Engineer: The target is a MarR family winged helix-turn-helix transcriptional regulator from Limnobacter.

Target sequence: MTNKDFLALDNQLCFSLYATSLAITQLYKPMLEPLNLTYPQYLVMMILWESDGVSLNHIAGLLGQQPGAITPVIKRLAEQGYLNKSRCETDERQLQICLTDEGRALKDKAYDINNCIVKQCGVERANLMRLKTELDDIRRRIVAGE

Starting minibinder: GLSPEEQLKIMKEKYEKYKNSFQYGQPAEFFLKMAEKNIKKDSKVFAMAIQELQLIFQYAEEDDKLEKKFAKKAKSQ

Structure prediction before any mutation:
Amino acid sequence: MTNKDFLALDNQLCFSLYATSLAITQLYKPMLEPLNLTYPQYLVMMILWESDGVSLNHIAGLLGQQPGAITPVIKRLAEQGYLNKSRCETDERQLQICLTDEGRALKDKAYDINNCIVKQCGVERANLMRLKTELDDIRRRIVAGE
Amino acid sequence: GLSPEEQLKIMKEKYEKYKNSFQYGQPAEFFLKMAEKNIKKDSKVFAMAIQELQLIFQYAEEDDKLEKKFAKKAKSQ
Repeated sequence: MTNKDFLALDNQLCFSLYATSLAITQLYKPMLEPLNLTYPQYLVMMILWESDGVSLNHIAGLLGQQPGAITPVIKRLAEQGYLNKSRCETDERQLQICLTDEGRALKDKAYDINNCIVKQCGVERANLMRLKTELDDIRRRIVAGE
Repeated sequence: GLSPEEQLKIMKEKYEKYKNSFQYGQPAEFFLKMAEKNIKKDSKVFAMAIQELQLIFQYAEEDDKLEKKFAKKAKSQ
């Protein structure tokens, strides 16, 4: 096999996944701007809307990111008044990230964003769910095989 | 036109700015390594990697501007 063979299907799939993710992210920008949120900030808010009062390490783990990449996002959200940081009594080195009333109130507006994104993708909802299931399975197999 | 080596140097410089970026650090690292590996081996793959790095850094710069704008609004209330 030559060096050209590393452009096989596996490399093309990875590129396709990356390009699709980036394109979908760009769909969010005009809808997030009235909320004064960037996409990474929105992802953090989605996590907190589901599970308030979690650590920075927990958020980073869910996003597949290093904690250092998440710290500035949390700082900006706190500056915007959407969350607070506090130390956990059982581990004073761990910060708990908690929503403010303003941060909780944004959740209803997130409902509208998700509906718009699904419509703009131009793919039937059932096909999107099947694709998500297949991608989750691939990721789970890769993580387990390490 | 810039030479492949000059293009790669510019991408490495931008990468240093954004390597710890939440959304862009990991994909930029991926394509930077692809460009380095292929600069003399496969000019088509190299060009593709450079194009993706340019797009990644364009979006990262746009997000920096928005984040600064939002932070400024929040402080002025």

Analyst: Every structure and binding outcome here is computed, not measured in an experiment.

Engineer: Would mutating the binder's Gln26 to Ala disrupt binding?

Analyst: No, predicted binding looks undisturbed. Gln26, in helix 2, only grazes the target's Gly64 and Gln65, and alanine makes no lasting contact, so there seems little to lose. The starting design remains the incumbent, the best so far.

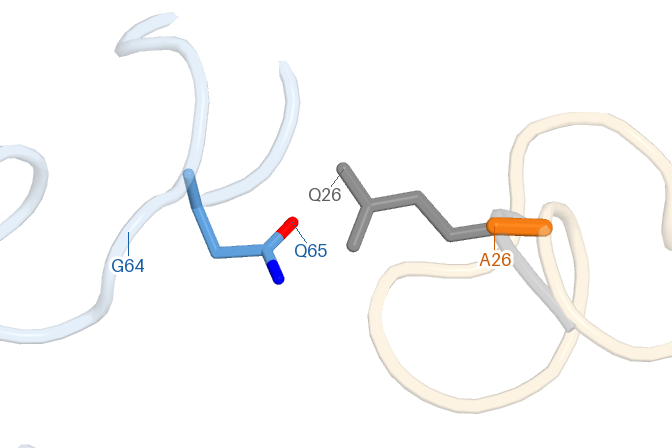
Gln26 to Ala beside the target's Gly64 and Gln65, with the old side chain gray, the new one orange and target residues blue. Here and below, any dashes link polar atoms that lie close in one sampled model; the text follows the consensus of the predictions, so the two can differ.

Engineer: How would Glu52 to Phe, in helix 3, change engagement with the target?

Analyst: It weakens predicted engagement. Glu52 rests against the target's Phe15, whereas the mutant has no reliable docked position. A rigid ring may fit poorly there, but without a trustworthy structure that is conjecture.

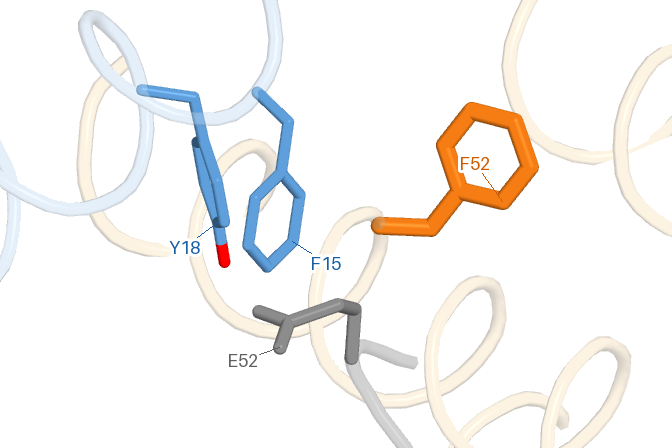
Glu52 to Phe, laid onto the earlier design's pose, near the target's Phe15 and Tyr18.

Engineer: Should Asp63 to Arg, in the same helix, be avoided?

Analyst: Yes, predicted binding drops. Asp63 forms a salt bridge with the target's Lys29, and the arginine design cannot be placed with confidence. Reversing the charge probably turns attraction into repulsion.

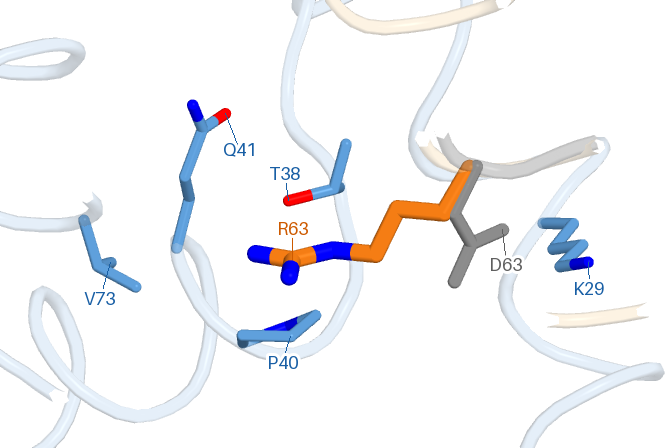
Asp63 to Arg, overlaid on the earlier design's pose, with the target's Lys29, Thr38, Pro40, Gln41 and Val73.

Engineer: Do Met48 to Arg and Tyr59 to Leu together give better affinity than the incumbent has?

Analyst: Yes, better predicted affinity, and this design becomes the incumbent. Both sit in helix 3. Met48 has no stable contact, while arginine lies against the target's Leu9 and pairs with Asp10. Tyr59 touches the target's Leu22 and Gln26, and the smaller leucine keeps Leu22. The new charge pair or a closer hydrophobic fit could help, but their effects can't be separated.

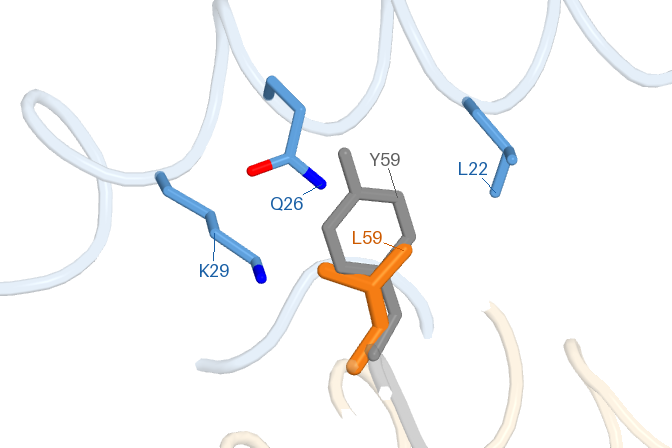
Tyr59 to Leu with the target's Leu22, Gln26 and Lys29.

Engineer: Do Phe30 to Lys and Arg48 to Trp confer improved recognition?

Analyst: No, predicted recognition worsens sharply. In the incumbent, Phe30 of helix 2 brushes the target's Leu9, and Arg48 contacts Leu9 and Asp10. The double mutant has no dependable binding mode. Tryptophan cannot form the salt bridge, and lysine brings charge near a hydrophobic surface, so either could be responsible.

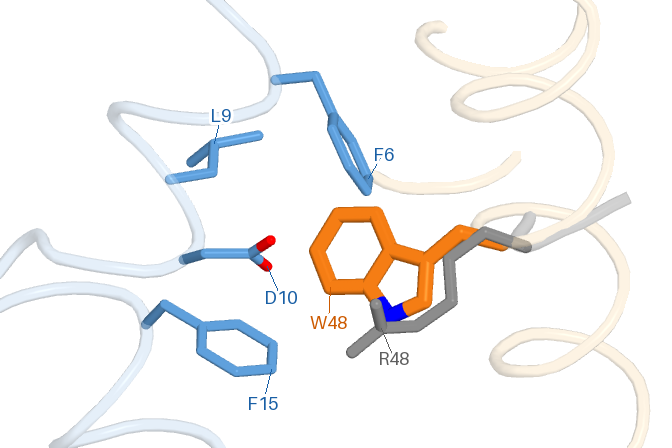
Arg48 to Trp near the target's Phe6, Leu9, Asp10 and Phe15.

Engineer: Would Phe70 to Gln, late in helix 3, disrupt binding?

Analyst: No, it greatly enhances predicted binding, giving a new incumbent. Phenylalanine lies against the target's Glu33, Asn36, Leu37 and Gln80. Glutamine hydrogen-bonds to the Asn36 backbone, Gln41 and Gln80, and packs against Arg76 and Gln80. This polar site seems to prefer an amide that can both donate and accept hydrogen bonds.

The binder also shifts. Its Gln23 reaches the target's Tyr39 and Pro40, and its Phe30 reaches Phe15. The gain comes despite losing the salt bridges from its Arg48 to Asp10 and its Glu67 to Arg76.

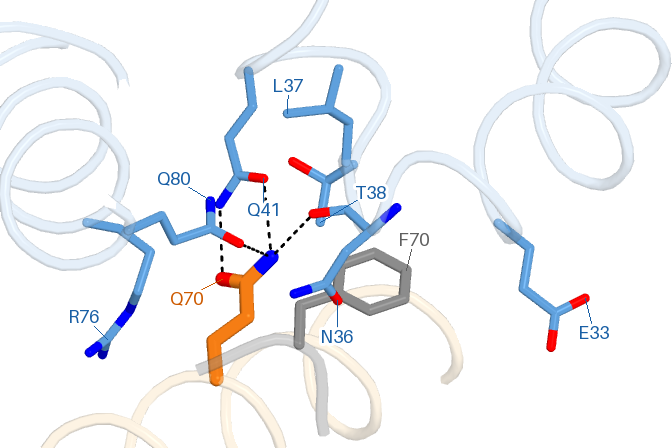
Phe70 to Gln among the target's Glu33, Asn36, Leu37, Thr38, Gln41, Arg76 and Gln80.

Engineer: How would restoring two starting residues, Leu59 to Tyr and Gln70 to Phe, change engagement?

Analyst: It weakens predicted engagement severely. Leu59 now lies along the target's Thr25, Gln26 and Lys29, with a backbone hydrogen bond to Lys29, whereas tyrosine touches Leu22 and Gln26. Phenylalanine trades Gln70's hydrogen bonds for packing alone, and the binder moves. That fits the earlier benefit of Gln70, though tyrosine's share is unknown.

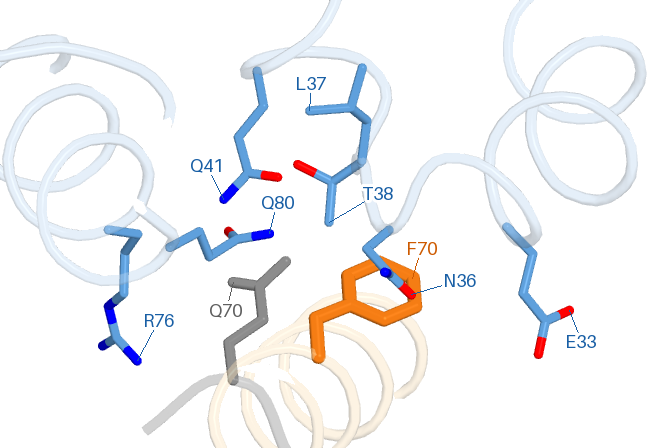
Gln70 to Phe with the target's Glu33, Asn36, Leu37, Thr38, Gln41, Arg76 and Gln80.

Engineer: Should Leu66 to Gln, a helical turn from Gln70, be avoided?

Analyst: Yes, predicted binding drops steeply. Leucine nestles against the target's loop of Asn36, Leu37 and Thr38. Glutamine keeps Thr38 and hydrogen-bonds to the Leu37 backbone, but loses the other packing. The salt bridge from the binder's Glu62 to the target's Lys29 also goes. Hydrophobic coverage seems to matter more here than an added hydrogen bond.

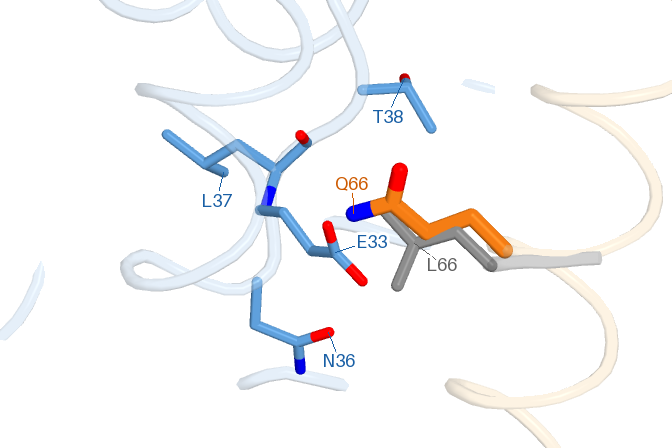
Leu66 to Gln beside the target's Glu33, Asn36, Leu37 and Thr38.

Engineer: Do Phe31 to Asn and Arg48 to Lys give better affinity than the incumbent has?

Analyst: No, far poorer predicted affinity. Phe31, in helix 2, packs against the target's Phe15 and Tyr18, and asparagine holds neither. Arg48 now leans on Phe15, as does lysine. The lost aromatic packing is the likelier cause, although neither mutation is isolated.

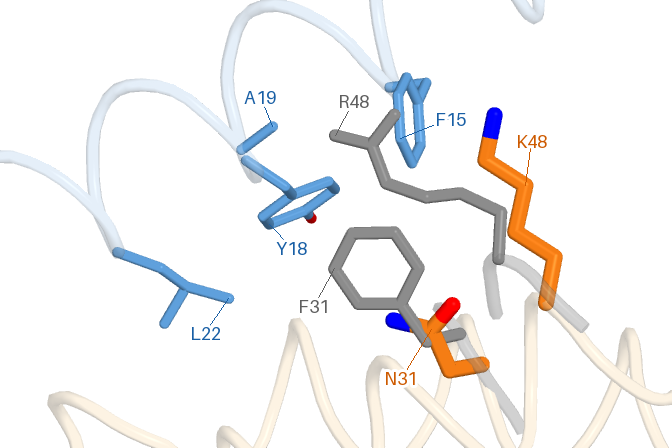
Phe31 to Asn and Arg48 to Lys near the target's Phe15, Tyr18, Ala19 and Leu22.

Engineer: Does Glu67 to Asp, in helix 3, confer improved recognition?

Analyst: No, predicted recognition worsens. Glutamate only skims the target's Thr38, Gln41 and Arg76, while aspartate gains a salt bridge and a backbone hydrogen bond with Arg76. Elsewhere, some contacts appear and others vanish, including the binder's Phe30 against the target's Cys14. These exchanges don't clearly explain the decline.

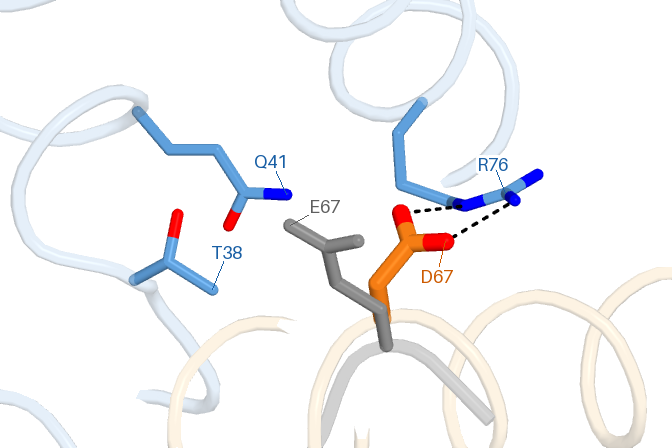
Glu67 to Asp with the target's Thr38, Gln41 and Arg76.

Engineer: Would Val45 to Ile disrupt binding?

Analyst: No, binding is expected to stay about the same. Neither residue at this helix 3 position holds on to the target. A backbone hydrogen bond from the binder's Phe22 to the target's Gln65 disappears at no evident cost. The incumbent stays.

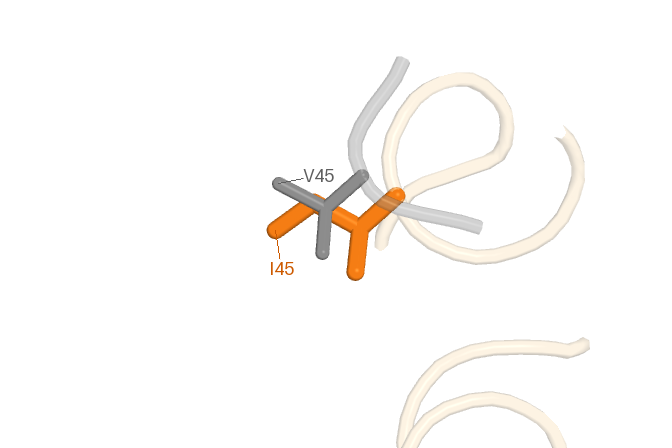
Val45 to Ile, with no target residue close enough to draw.

Engineer: How would Phe31 to Tyr with Leu66 to Ala change engagement?

Analyst: It greatly weakens predicted engagement. Tyrosine preserves Phe31's packing on the target's Phe15 and Tyr18 and adds a hydrogen bond to the Phe15 backbone. Alanine gives up Leu66's hold on the target's loop, just grazing Thr38, and the binder's Leu59 and Glu62 lose their polar links to Lys29. Given the glutamine result at 66, I suspect the missing leucine, but tyrosine may contribute.

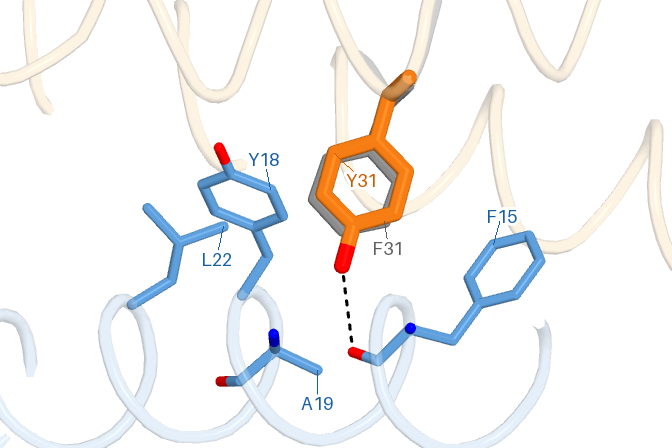
Phe31 to Tyr against the target's Phe15, Tyr18, Ala19 and Leu22.

Engineer: Should Glu67 to Arg be avoided?

Analyst: Yes, predicted binding drops. Both side chains make only glancing contact with the target's Thr38, Gln41 and Arg76, so the contacts offer no explanation. Repulsion from Arg76 is conceivable, but charge alone can't account for this position, since aspartate also does worse.

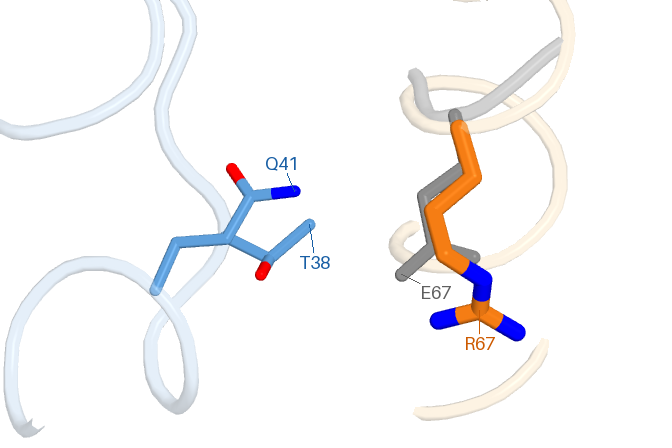
Glu67 to Arg near the target's Thr38 and Gln41.

Engineer: Does Ile56 to Ala, in helix 3, give better affinity than the incumbent has?

Analyst: Yes, better predicted affinity, and the mutation is carried forward. Both residues touch the target's Leu22. With alanine, the binder's Pro27 also reaches Leu22 and its Tyr24 meets Thr25, though its Gln23 leaves Pro40 and its Glu62 loses the salt bridge to Lys29. Less bulk may let neighboring residues settle against the target helix.

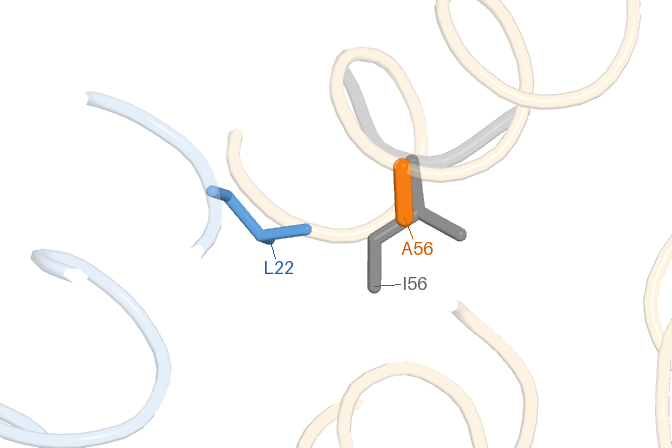
Ile56 to Ala beside the target's Leu22.

Engineer: On this new incumbent, does Val45 to Ile confer improved recognition?

Analyst: No, predicted recognition is essentially unaffected. Again neither side chain engages the target steadily, so the extra carbon presumably has nothing to add. Valine stays.

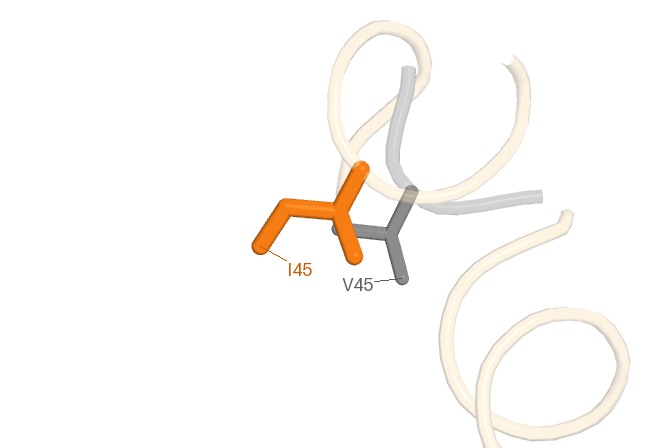
Val45 to Ile, with no target residue near enough to show.

Engineer: Would Lys37 to Ala, in helix 2, disrupt binding?

Analyst: No, modelled binding looks undisturbed. Neither lysine nor alanine has a persistent partner on the target, which probably explains why the charge is dispensable. The incumbent is unchanged.

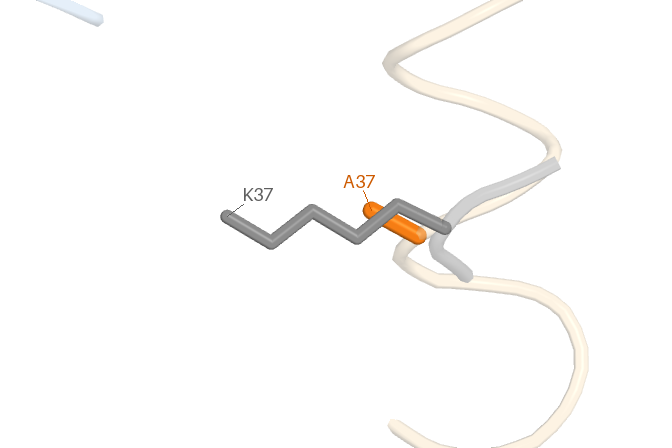
Lys37 to Ala, with no target residue within drawing range.

Engineer: How would Phe22 to Pro, in the binder's loop, change engagement?

Analyst: It leaves predicted engagement about the same. Phenylalanine packs against the target's Pro40, Gln65 and Ile70, and proline against Gln65 and Ala69, while the binder's Tyr24 loses Thr25. A large ring seems unnecessary here, but proline brings no clear gain and isn't kept.

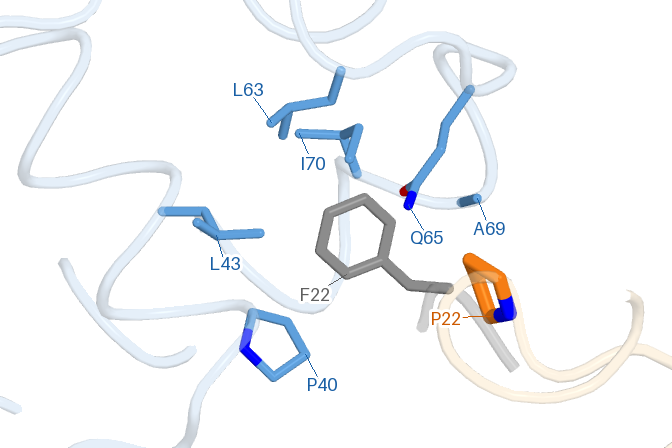
Phe22 to Pro with the target's Pro40, Leu43, Leu63, Gln65, Ala69 and Ile70.

Engineer: Should the binder's Tyr18 to Phe, combined with Glu67 to Asp, be avoided?

Analyst: Not necessarily; the pair is predicted to be neutral, and the incumbent stands. Position 18, in helix 1, has no regular target contact either way. Aspartate again replaces glutamate's faint contacts with a salt bridge to the target's Arg76. The earlier penalty is absent, possibly because of Ala56 or Phe18, but that bridge still yields no overall gain.

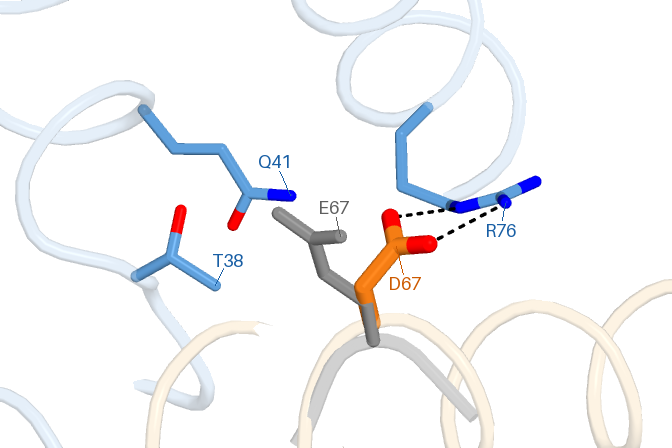
Glu67 to Asp beside the target's Thr38, Gln41 and Arg76.

Engineer: Which design is best overall?

Analyst: The one carrying Met48 to Arg, Ile56 to Ala, Tyr59 to Leu and Phe70 to Gln. It is predicted to bind far better than the start, with a confidently modelled interface.

Final sequence: GLSPEEQLKIMKEKYEKYKNSFQYGQPAEFFLKMAEKNIKKDSKVFARAIQELQLAFQLAEEDDKLEKKQAKKAKSQ

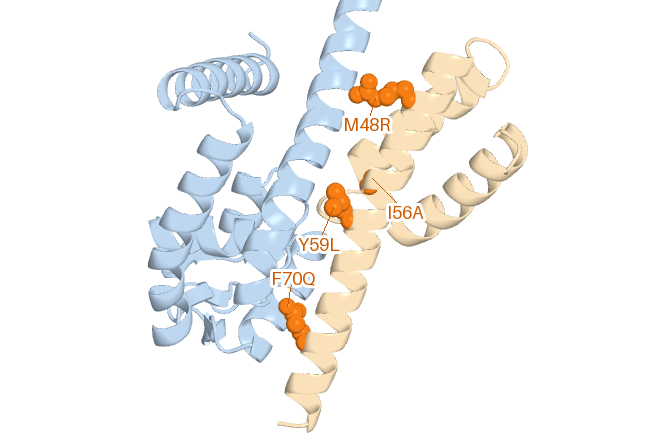
The whole final complex, with the target pale blue, the binder pale orange and side chains that differ from the start as orange spheres.

Engineer: What does this target want from a binder?

Analyst: The predictions favor hydrophobic coverage of the target's Phe15, Tyr18 and Leu22, supplied by the binder's Phe30 and Phe31, a small Ala56 and Leu59. The evidence for 30, 31 and 59 comes from paired mutations, as it does for Arg48, which ends up against Phe15.

Further along, they favor an acid at binder position 63 facing the target's Lys29, and leucine at 66 against the loop from Asn36 to Thr38. The clearest single gain is glutamine at 70, hydrogen-bonding to the target's Asn36 backbone, Gln41 and Gln80.

They disfavor phenylalanine at binder positions 52 and 70, arginine at 63 and 67, and glutamine at 66, while 22, 26, 37 and 45 tolerate the substitutions tried. An added hydrogen bond or salt bridge does not by itself improve predicted binding, especially when hydrophobic packing is given up for it.